Engineer: Which surface of the target does this nanobody cover?

Analyst: The target is a nucleotidyltransferase domain-containing protein from Magnetococcales, and the binder lies across its strands, the flanking helices and the C-terminal tail. All structures and outcomes here are model predictions, untested by experiment.

Engineer: The target sequence is: MVAPDIVRTIKNYLNRLEERGMPVAFGVLYGSFSRGDEHADSDVDLVVVSPRFDNPDSWSDTELLWETTVFTDSRIEPVGVGLKQWHEEDGIPLIEIARREGRIIQPY

The starting binder is: EVQLQASGGGLVQAGGSLRLSCAASRSISSAVILGWYRQAPGKQRELVASIYNGRIINYPDSVKGRFAISRDNAENTVYLQMNSLKPEDTAVYYCNTLFDPQEEFWGQGTQVTVSS

Here is the predicted structure of the unmutated complex.
Amino acid sequence: MVAPDIVRTIKNYLNRLEERGMPVAFGVLYGSFSRGDEHADSDVDLVVVSPRFDNPDSWSDTELLWETTVFTDSRIEPVGVGLKQWHEEDGIPLIEIARREGRIIQPY
Amino acid sequence: EVQLQASGGGLVQAGGSLRLSCAASRSISSAVILGWYRQAPGKQRELVASIYNGRIINYPDSVKGRFAISRDNAENTVYLQMNSLKPEDTAVYYCNTLFDPQEEFWGQGTQVTVSS
């Protein structure tokens, strides 16, 4: 079970992305926080699944992901993933980890 | 375990319409993804419609404008309205629900055959 304060932090981050124009299908928490072996300095590893990443003009979209961490929680390390990429699974290791051990967090 | 029962398939002439239904044995209001896939003989299964978190709807170009996914949370049912059907839409259609990466469920499928 993921700690409630981390879930709330991630939901806040995802909501701020939507307020800034990025529709969010869902987030996937992976890494130490999803396994329950985090420590005080652990990053919050997060996949952000969004239709914005189906079209590969990724500079401004990636910038938005990182800028939003500044306003919410700087421990968050976001990675954008498109809807198509999530469904088609082409051997990308990060998506495999997220599918195997991740925990889905919805924006609301 | 969630059971998904797909129905509504059949034989239809090109240009016609069908409405597929997928009844779920558990509430779908909390589903992260609700989707319809299809698989034609000799082809890979492909997504044809999806709803994410009840808010974001996606269609591939091959069906955009012709197919519409919807849901009825009170009936625990997902629908696929298929209009302007073409012979290349002939396939077995499957519904799918995902609640978490480890909680993904598939229906049995319903045959749709579109004659010219």

Numbering is sequential along each chain, with no antibody scheme. What does Y52K/P101M do?

Analyst: Binder Tyr52, in CDR2, rests against target Ala25, Phe26, Leu83 and His87 and hydrogen-bonds to that histidine. Pro101, in CDR3, touches target Arg99, Gly102 and Ile104. Predicted affinity falls sharply, and no reliable pose emerges. Lysine probably suits this largely nonpolar patch poorly, though losing the rigid proline may also matter.

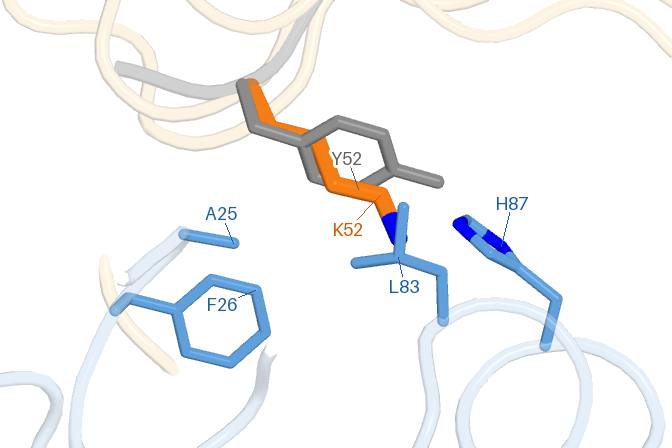
Y52K laid onto the earlier pose near target Ala25, Phe26, Leu83 and His87, with the old side chain gray, the new one orange and target residues blue. Throughout, dashed lines are the polar contacts of just the one model drawn; the discussion ignores those that don't recur across predictions.

Engineer: What about S29A in the starting design?

Analyst: Binder Ser29, in CDR1, has no lasting contact with the target. The calculation disfavors the substitution and leaves the pose uncertain. The contacts don't explain why.

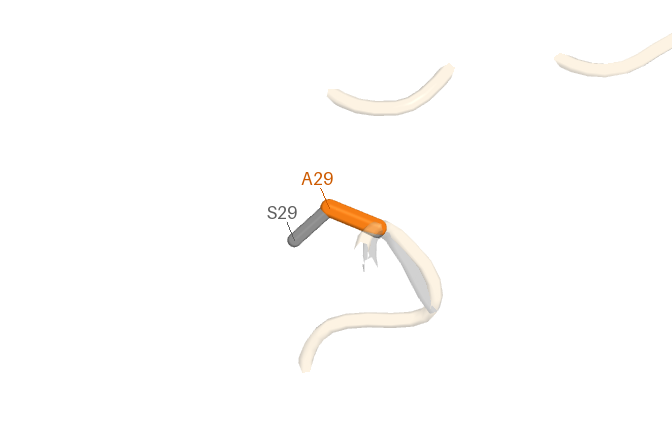
S29A laid onto the earlier pose, with no target residue close enough to draw.

Engineer: And N58D/D100V?

Analyst: Binder Asn58, in CDR2, touches target Leu83, while Asp100, in CDR3, hydrogen-bonds to the backbone of target Ile104. Predicted affinity rises, making this the best design so far. Asp58 still touches Leu83, and Val100 lies against Ile104 and Gln106. Binder Ser30, Asn53 and Leu98 gain contacts along target Ile104 to Pro107, while several to His87 disappear. Closer packing on that stretch may help, but neither substitution can be credited alone.

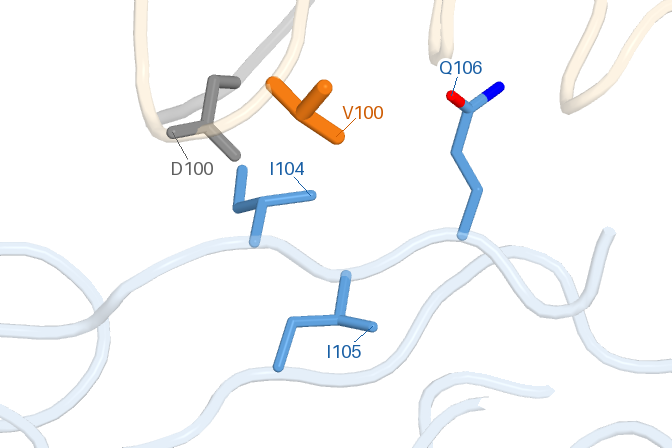
D100V beside target Ile104, Ile105 and Gln106, with the old binder laid onto the new pose.

Engineer: Carrying both forward, how does V32Y/R55V fare?

Analyst: Binder Val32, in CDR1, nestles against target Phe26, Ile104 and Gln106, and Arg55, in CDR2, forms a salt bridge with target Glu18. The pair is strongly disfavored by the calculation, with no dependable placement. Tyrosine may crowd the site, and valine cannot replace the charge pairing.

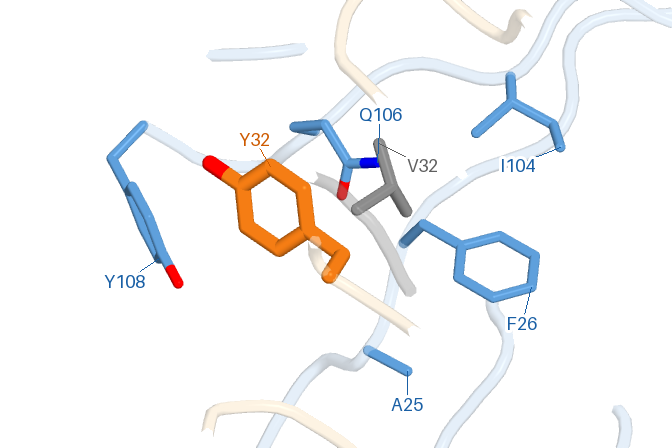
V32Y with target Ala25, Phe26, Ile104, Gln106 and Tyr108.

Engineer: What happens with N53K?

Analyst: Binder Asn53, in CDR2, hydrogen-bonds to target Gln106 and the backbone of Val24 and Ala25, and touches Pro107. Predicted affinity drops steeply, and the pose is unresolved. A short amide can both donate and accept hydrogen bonds, and a long, charged lysine probably cannot fit in its place.

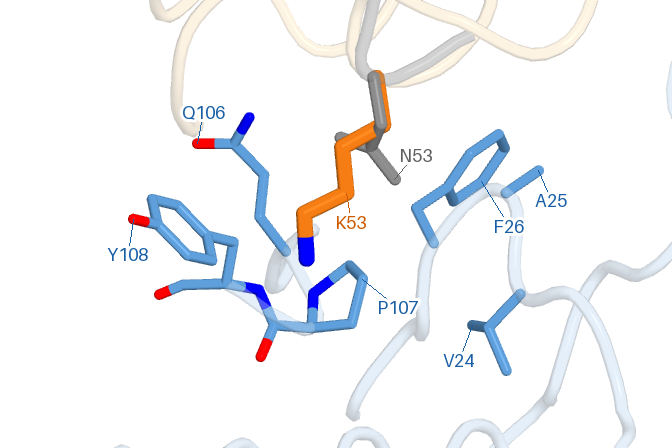
N53K laid onto the earlier pose, among target Val24, Ala25, Phe26, Gln106, Pro107 and Tyr108.

Engineer: And L98M?

Analyst: Binder Leu98, in CDR3, leans on target Ile104. Predicted affinity is essentially unchanged, so leucine stays. Methionine makes the same contact, suggesting that either nonpolar side chain serves in this setting.

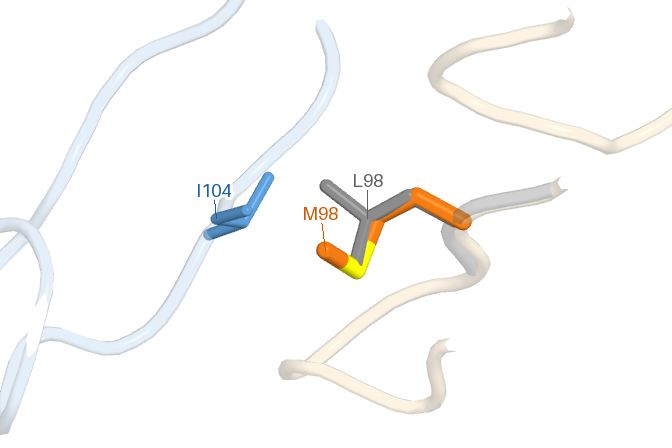
L98M next to target Ile104.

Engineer: How about Y52F/D58A?

Analyst: Binder Tyr52 contacts target Ala25, Phe26 and Leu83 and hydrogen-bonds to His87, while Asp58 touches Leu83. The calculation heavily disfavors this design and cannot place it with confidence. Phenylalanine keeps the ring but lacks the hydroxyl, so the bond to His87 may matter, although D58A could share the blame.

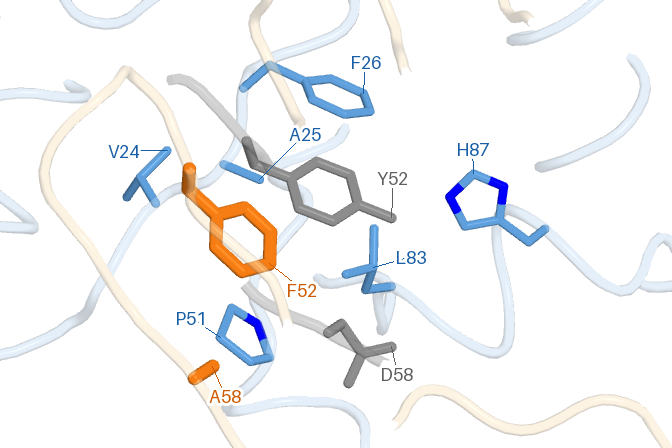
Y52F/D58A with target Val24, Ala25, Phe26, Pro51, Leu83 and His87.

Engineer: What does A31V/N53T give?

Analyst: Binder Ala31, in CDR1, only grazes target Gln106, while Asn53 has its hydrogen bonds to Val24, Ala25 and Gln106. There is a large fall in predicted affinity, without a trustworthy pose. Threonine is polar but may lack asparagine's reach, and the valine's share is unknown.

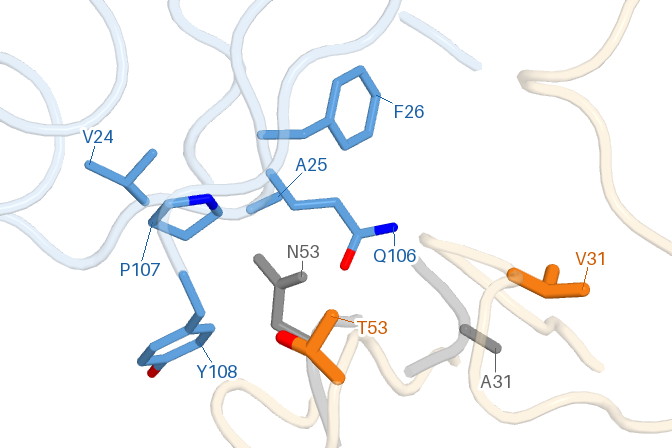
A31V/N53T near target Val24, Ala25, Phe26, Gln106, Pro107 and Tyr108.

Engineer: And N53T/P101G?

Analyst: Binder Asn53 starts with those same bonds. Pro101 touches target Arg103 and shares a backbone hydrogen bond with Ile104. Predicted affinity falls a long way. Thr53 keeps the bond to Ala25 and brushes Gln106, but loses the other hydrogen bonds and the Pro107 contact. Gly101 has no persistent contact. A thinner polar network and a floppier CDR3 could both contribute.

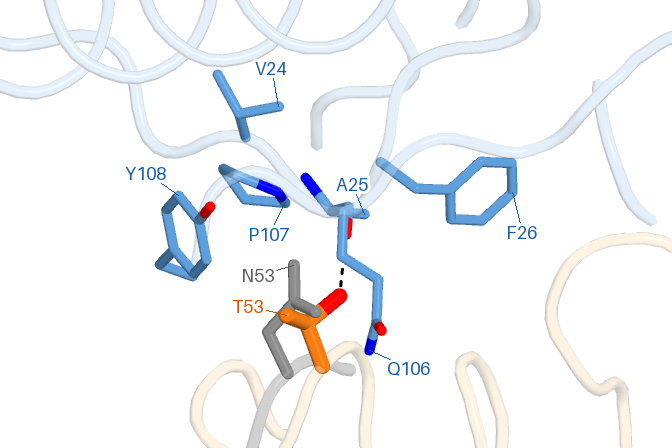
N53T among target Val24, Ala25, Phe26, Gln106, Pro107 and Tyr108.

Engineer: Where does N53G/I56T land?

Analyst: Beside binder Asn53 and its hydrogen bonds, Ile56 in CDR2 covers target Pro23, Val24 and Pro51. This design is strongly disfavored by the calculation, and its pose is undetermined. Glycine removes the amide, while threonine offers a smaller, more polar surface to a nonpolar patch. Either could be costly.

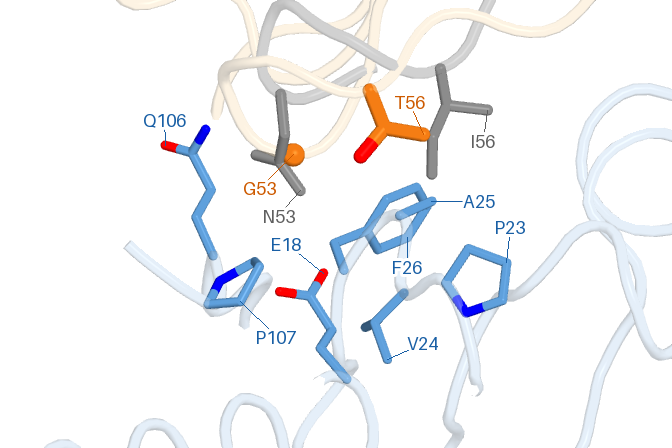
N53G/I56T with target Glu18, Pro23, Val24, Ala25, Phe26, Gln106 and Pro107.

Engineer: What about D58Y/P101V?

Analyst: Binder Asp58 touches target Leu83, and Pro101 meets Arg103 and Ile104. Predicted affinity falls. Tyr58 spreads over target Leu83, Lys84 and His87 and hydrogen-bonds to Glu88. However, Val101 loses its hold, and binder Ser30, Val32 and Val100 lose contacts with Gln106, Phe26 and Ile104, respectively. Those losses seem to outweigh the tyrosine's added contacts.

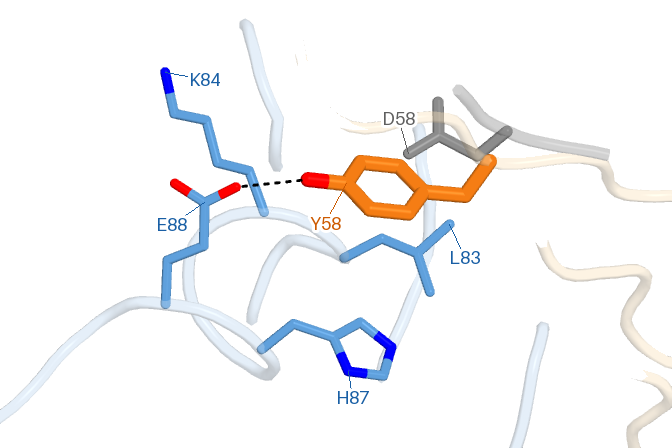
D58Y beside target Leu83, Lys84, His87 and Glu88.

Engineer: And V32I/D58I?

Analyst: Binder Val32 sits against target Phe26, Ile104 and Gln106, and Asp58 against Leu83. The calculation disfavors the pair by a wide margin and finds no convincing pose. Position 32 may lack room for even one more carbon, but the substitution at 58 prevents a firm conclusion.

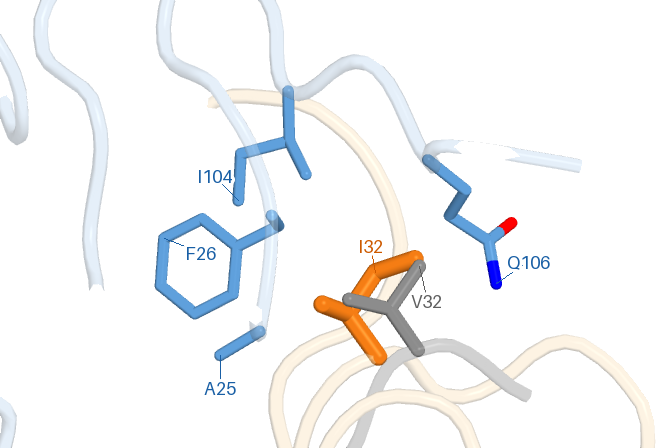
V32I with target Ala25, Phe26, Ile104 and Gln106.

Engineer: What does V100E do?

Analyst: Binder Val100 lies against target Ile104 and Gln106. Predicted affinity rises, and this becomes the best design so far. Glu100 forms a salt bridge with target Lys11, touches Ile105 and Gln106, and hydrogen-bonds to the Gln106 backbone. Its length probably lets it keep some packing while reaching polar partners that valine cannot engage.

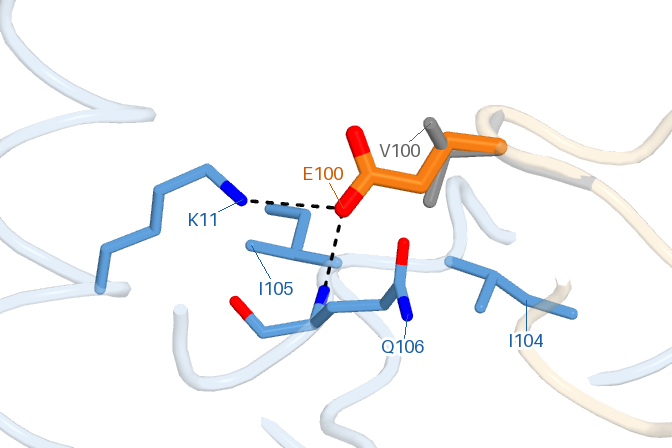
V100E near target Lys11, Ile104, Ile105 and Gln106.

Engineer: With Glu100 kept, how does S30R/L98M fare?

Analyst: Binder Ser30, in CDR1, now only skims target Gln106, and Leu98 touches Ile104. The calculation favors the pair, so both are carried forward. Arg30 makes little contact, whereas Met98 reaches target Phe26 as well as Ile104. Glu100 trades Lys11 for a salt bridge with target Arg103 and bonds to the Ile104 backbone. Binder Ile33 regains His87, and Asn53 loses its bond to Val24. Fuller packing may help, but L98M alone was neutral earlier, so the gain may depend on Arg30 or Glu100.

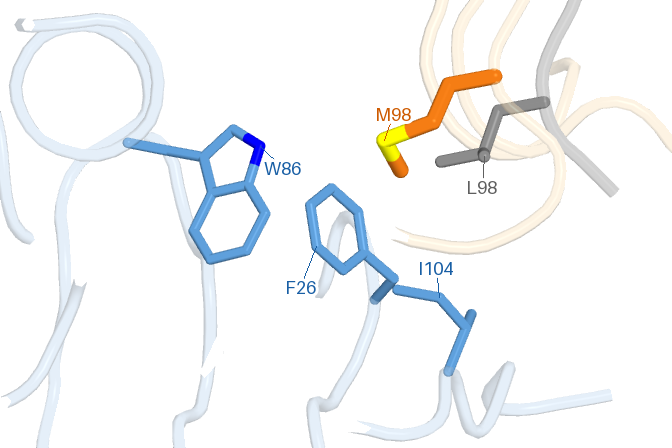
L98M with target Phe26, Trp86 and Ile104.

Engineer: And M98L/E100D on that background?

Analyst: Binder Met98 contacts target Phe26 and Ile104, and Glu100 engages Arg103 and Ile104. Predicted affinity falls. Leu98 hardly reaches Ile104, and Asp100 keeps only the backbone hydrogen bond. Binder Pro101 and Gln102 also lose packing against target Trp86 and Arg100. The shorter side chains probably reach less well, though their effects cannot be separated.

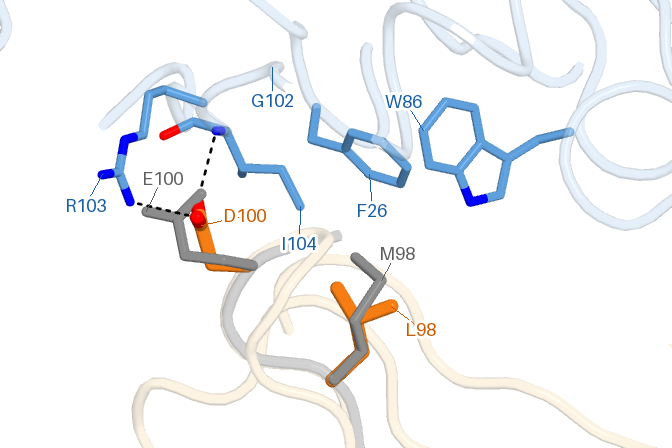
M98L/E100D with target Phe26, Trp86, Gly102, Arg103 and Ile104.

Engineer: What about Y52A?

Analyst: In the best design so far, binder Tyr52 touches target Ala25, Phe26, Leu83 and His87, with a hydrogen bond to His87. The substitution is strongly disfavored by the calculation. Ala52 reaches only Ala25 and Leu83. Binder Asp58 loses Leu83 and sits near the like charge of target Asp54, while Asn53 loses its packing on Gln106. The tyrosine appears to fill the patch and steady its neighbors.

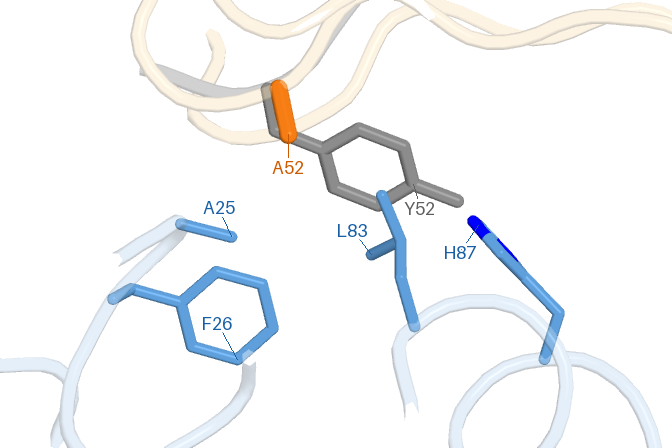
Y52A beside target Ala25, Phe26, Leu83 and His87.

Engineer: Which design is best overall?

Analyst: The one carrying S30R/N58D/L98M/D100E relative to the start. Its predicted affinity is far higher, and its interface is modelled with confidence.

Its sequence is: EVQLQASGGGLVQAGGSLRLSCAASRSISRAVILGWYRQAPGKQRELVASIYNGRIIDYPDSVKGRFAISRDNAENTVYLQMNSLKPEDTAVYYCNTMFEPQEEFWGQGTQVTVSS

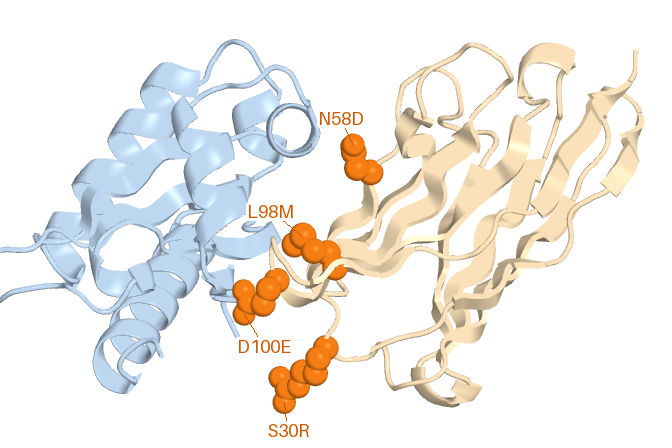
The final complex, target pale blue and binder pale orange, with side chains that differ from the start as orange spheres.

Engineer: So what does this target want from a binder?

Analyst: The predictions favor nonpolar cover over target Phe26 and Ile104, supplied by a compact Val32 and a flexible Met98, with Tyr52 spanning Phe26 and Leu83 and bonding to His87. They favor a small amide at binder position 53, although in the final pose it rests against Gln106 and Pro107 without its earlier hydrogen bonds. At position 100 they favor glutamate, long enough to reach a basic target residue.

The favored design also keeps Ile56 on target Pro23, Val24 and Pro51, Arg55 paired with Glu18, and Pro101 against Ile104, though these were only varied in pairs. Its Arg30 and Asp58 have no clear individual role.

The predictions argue against shrinking Tyr52, putting lysine at 53 or replacing Ser29 with alanine. Less certainly, they disfavor other substitutions at 52 and 53, more bulk at 32 and loss of the proline at 101.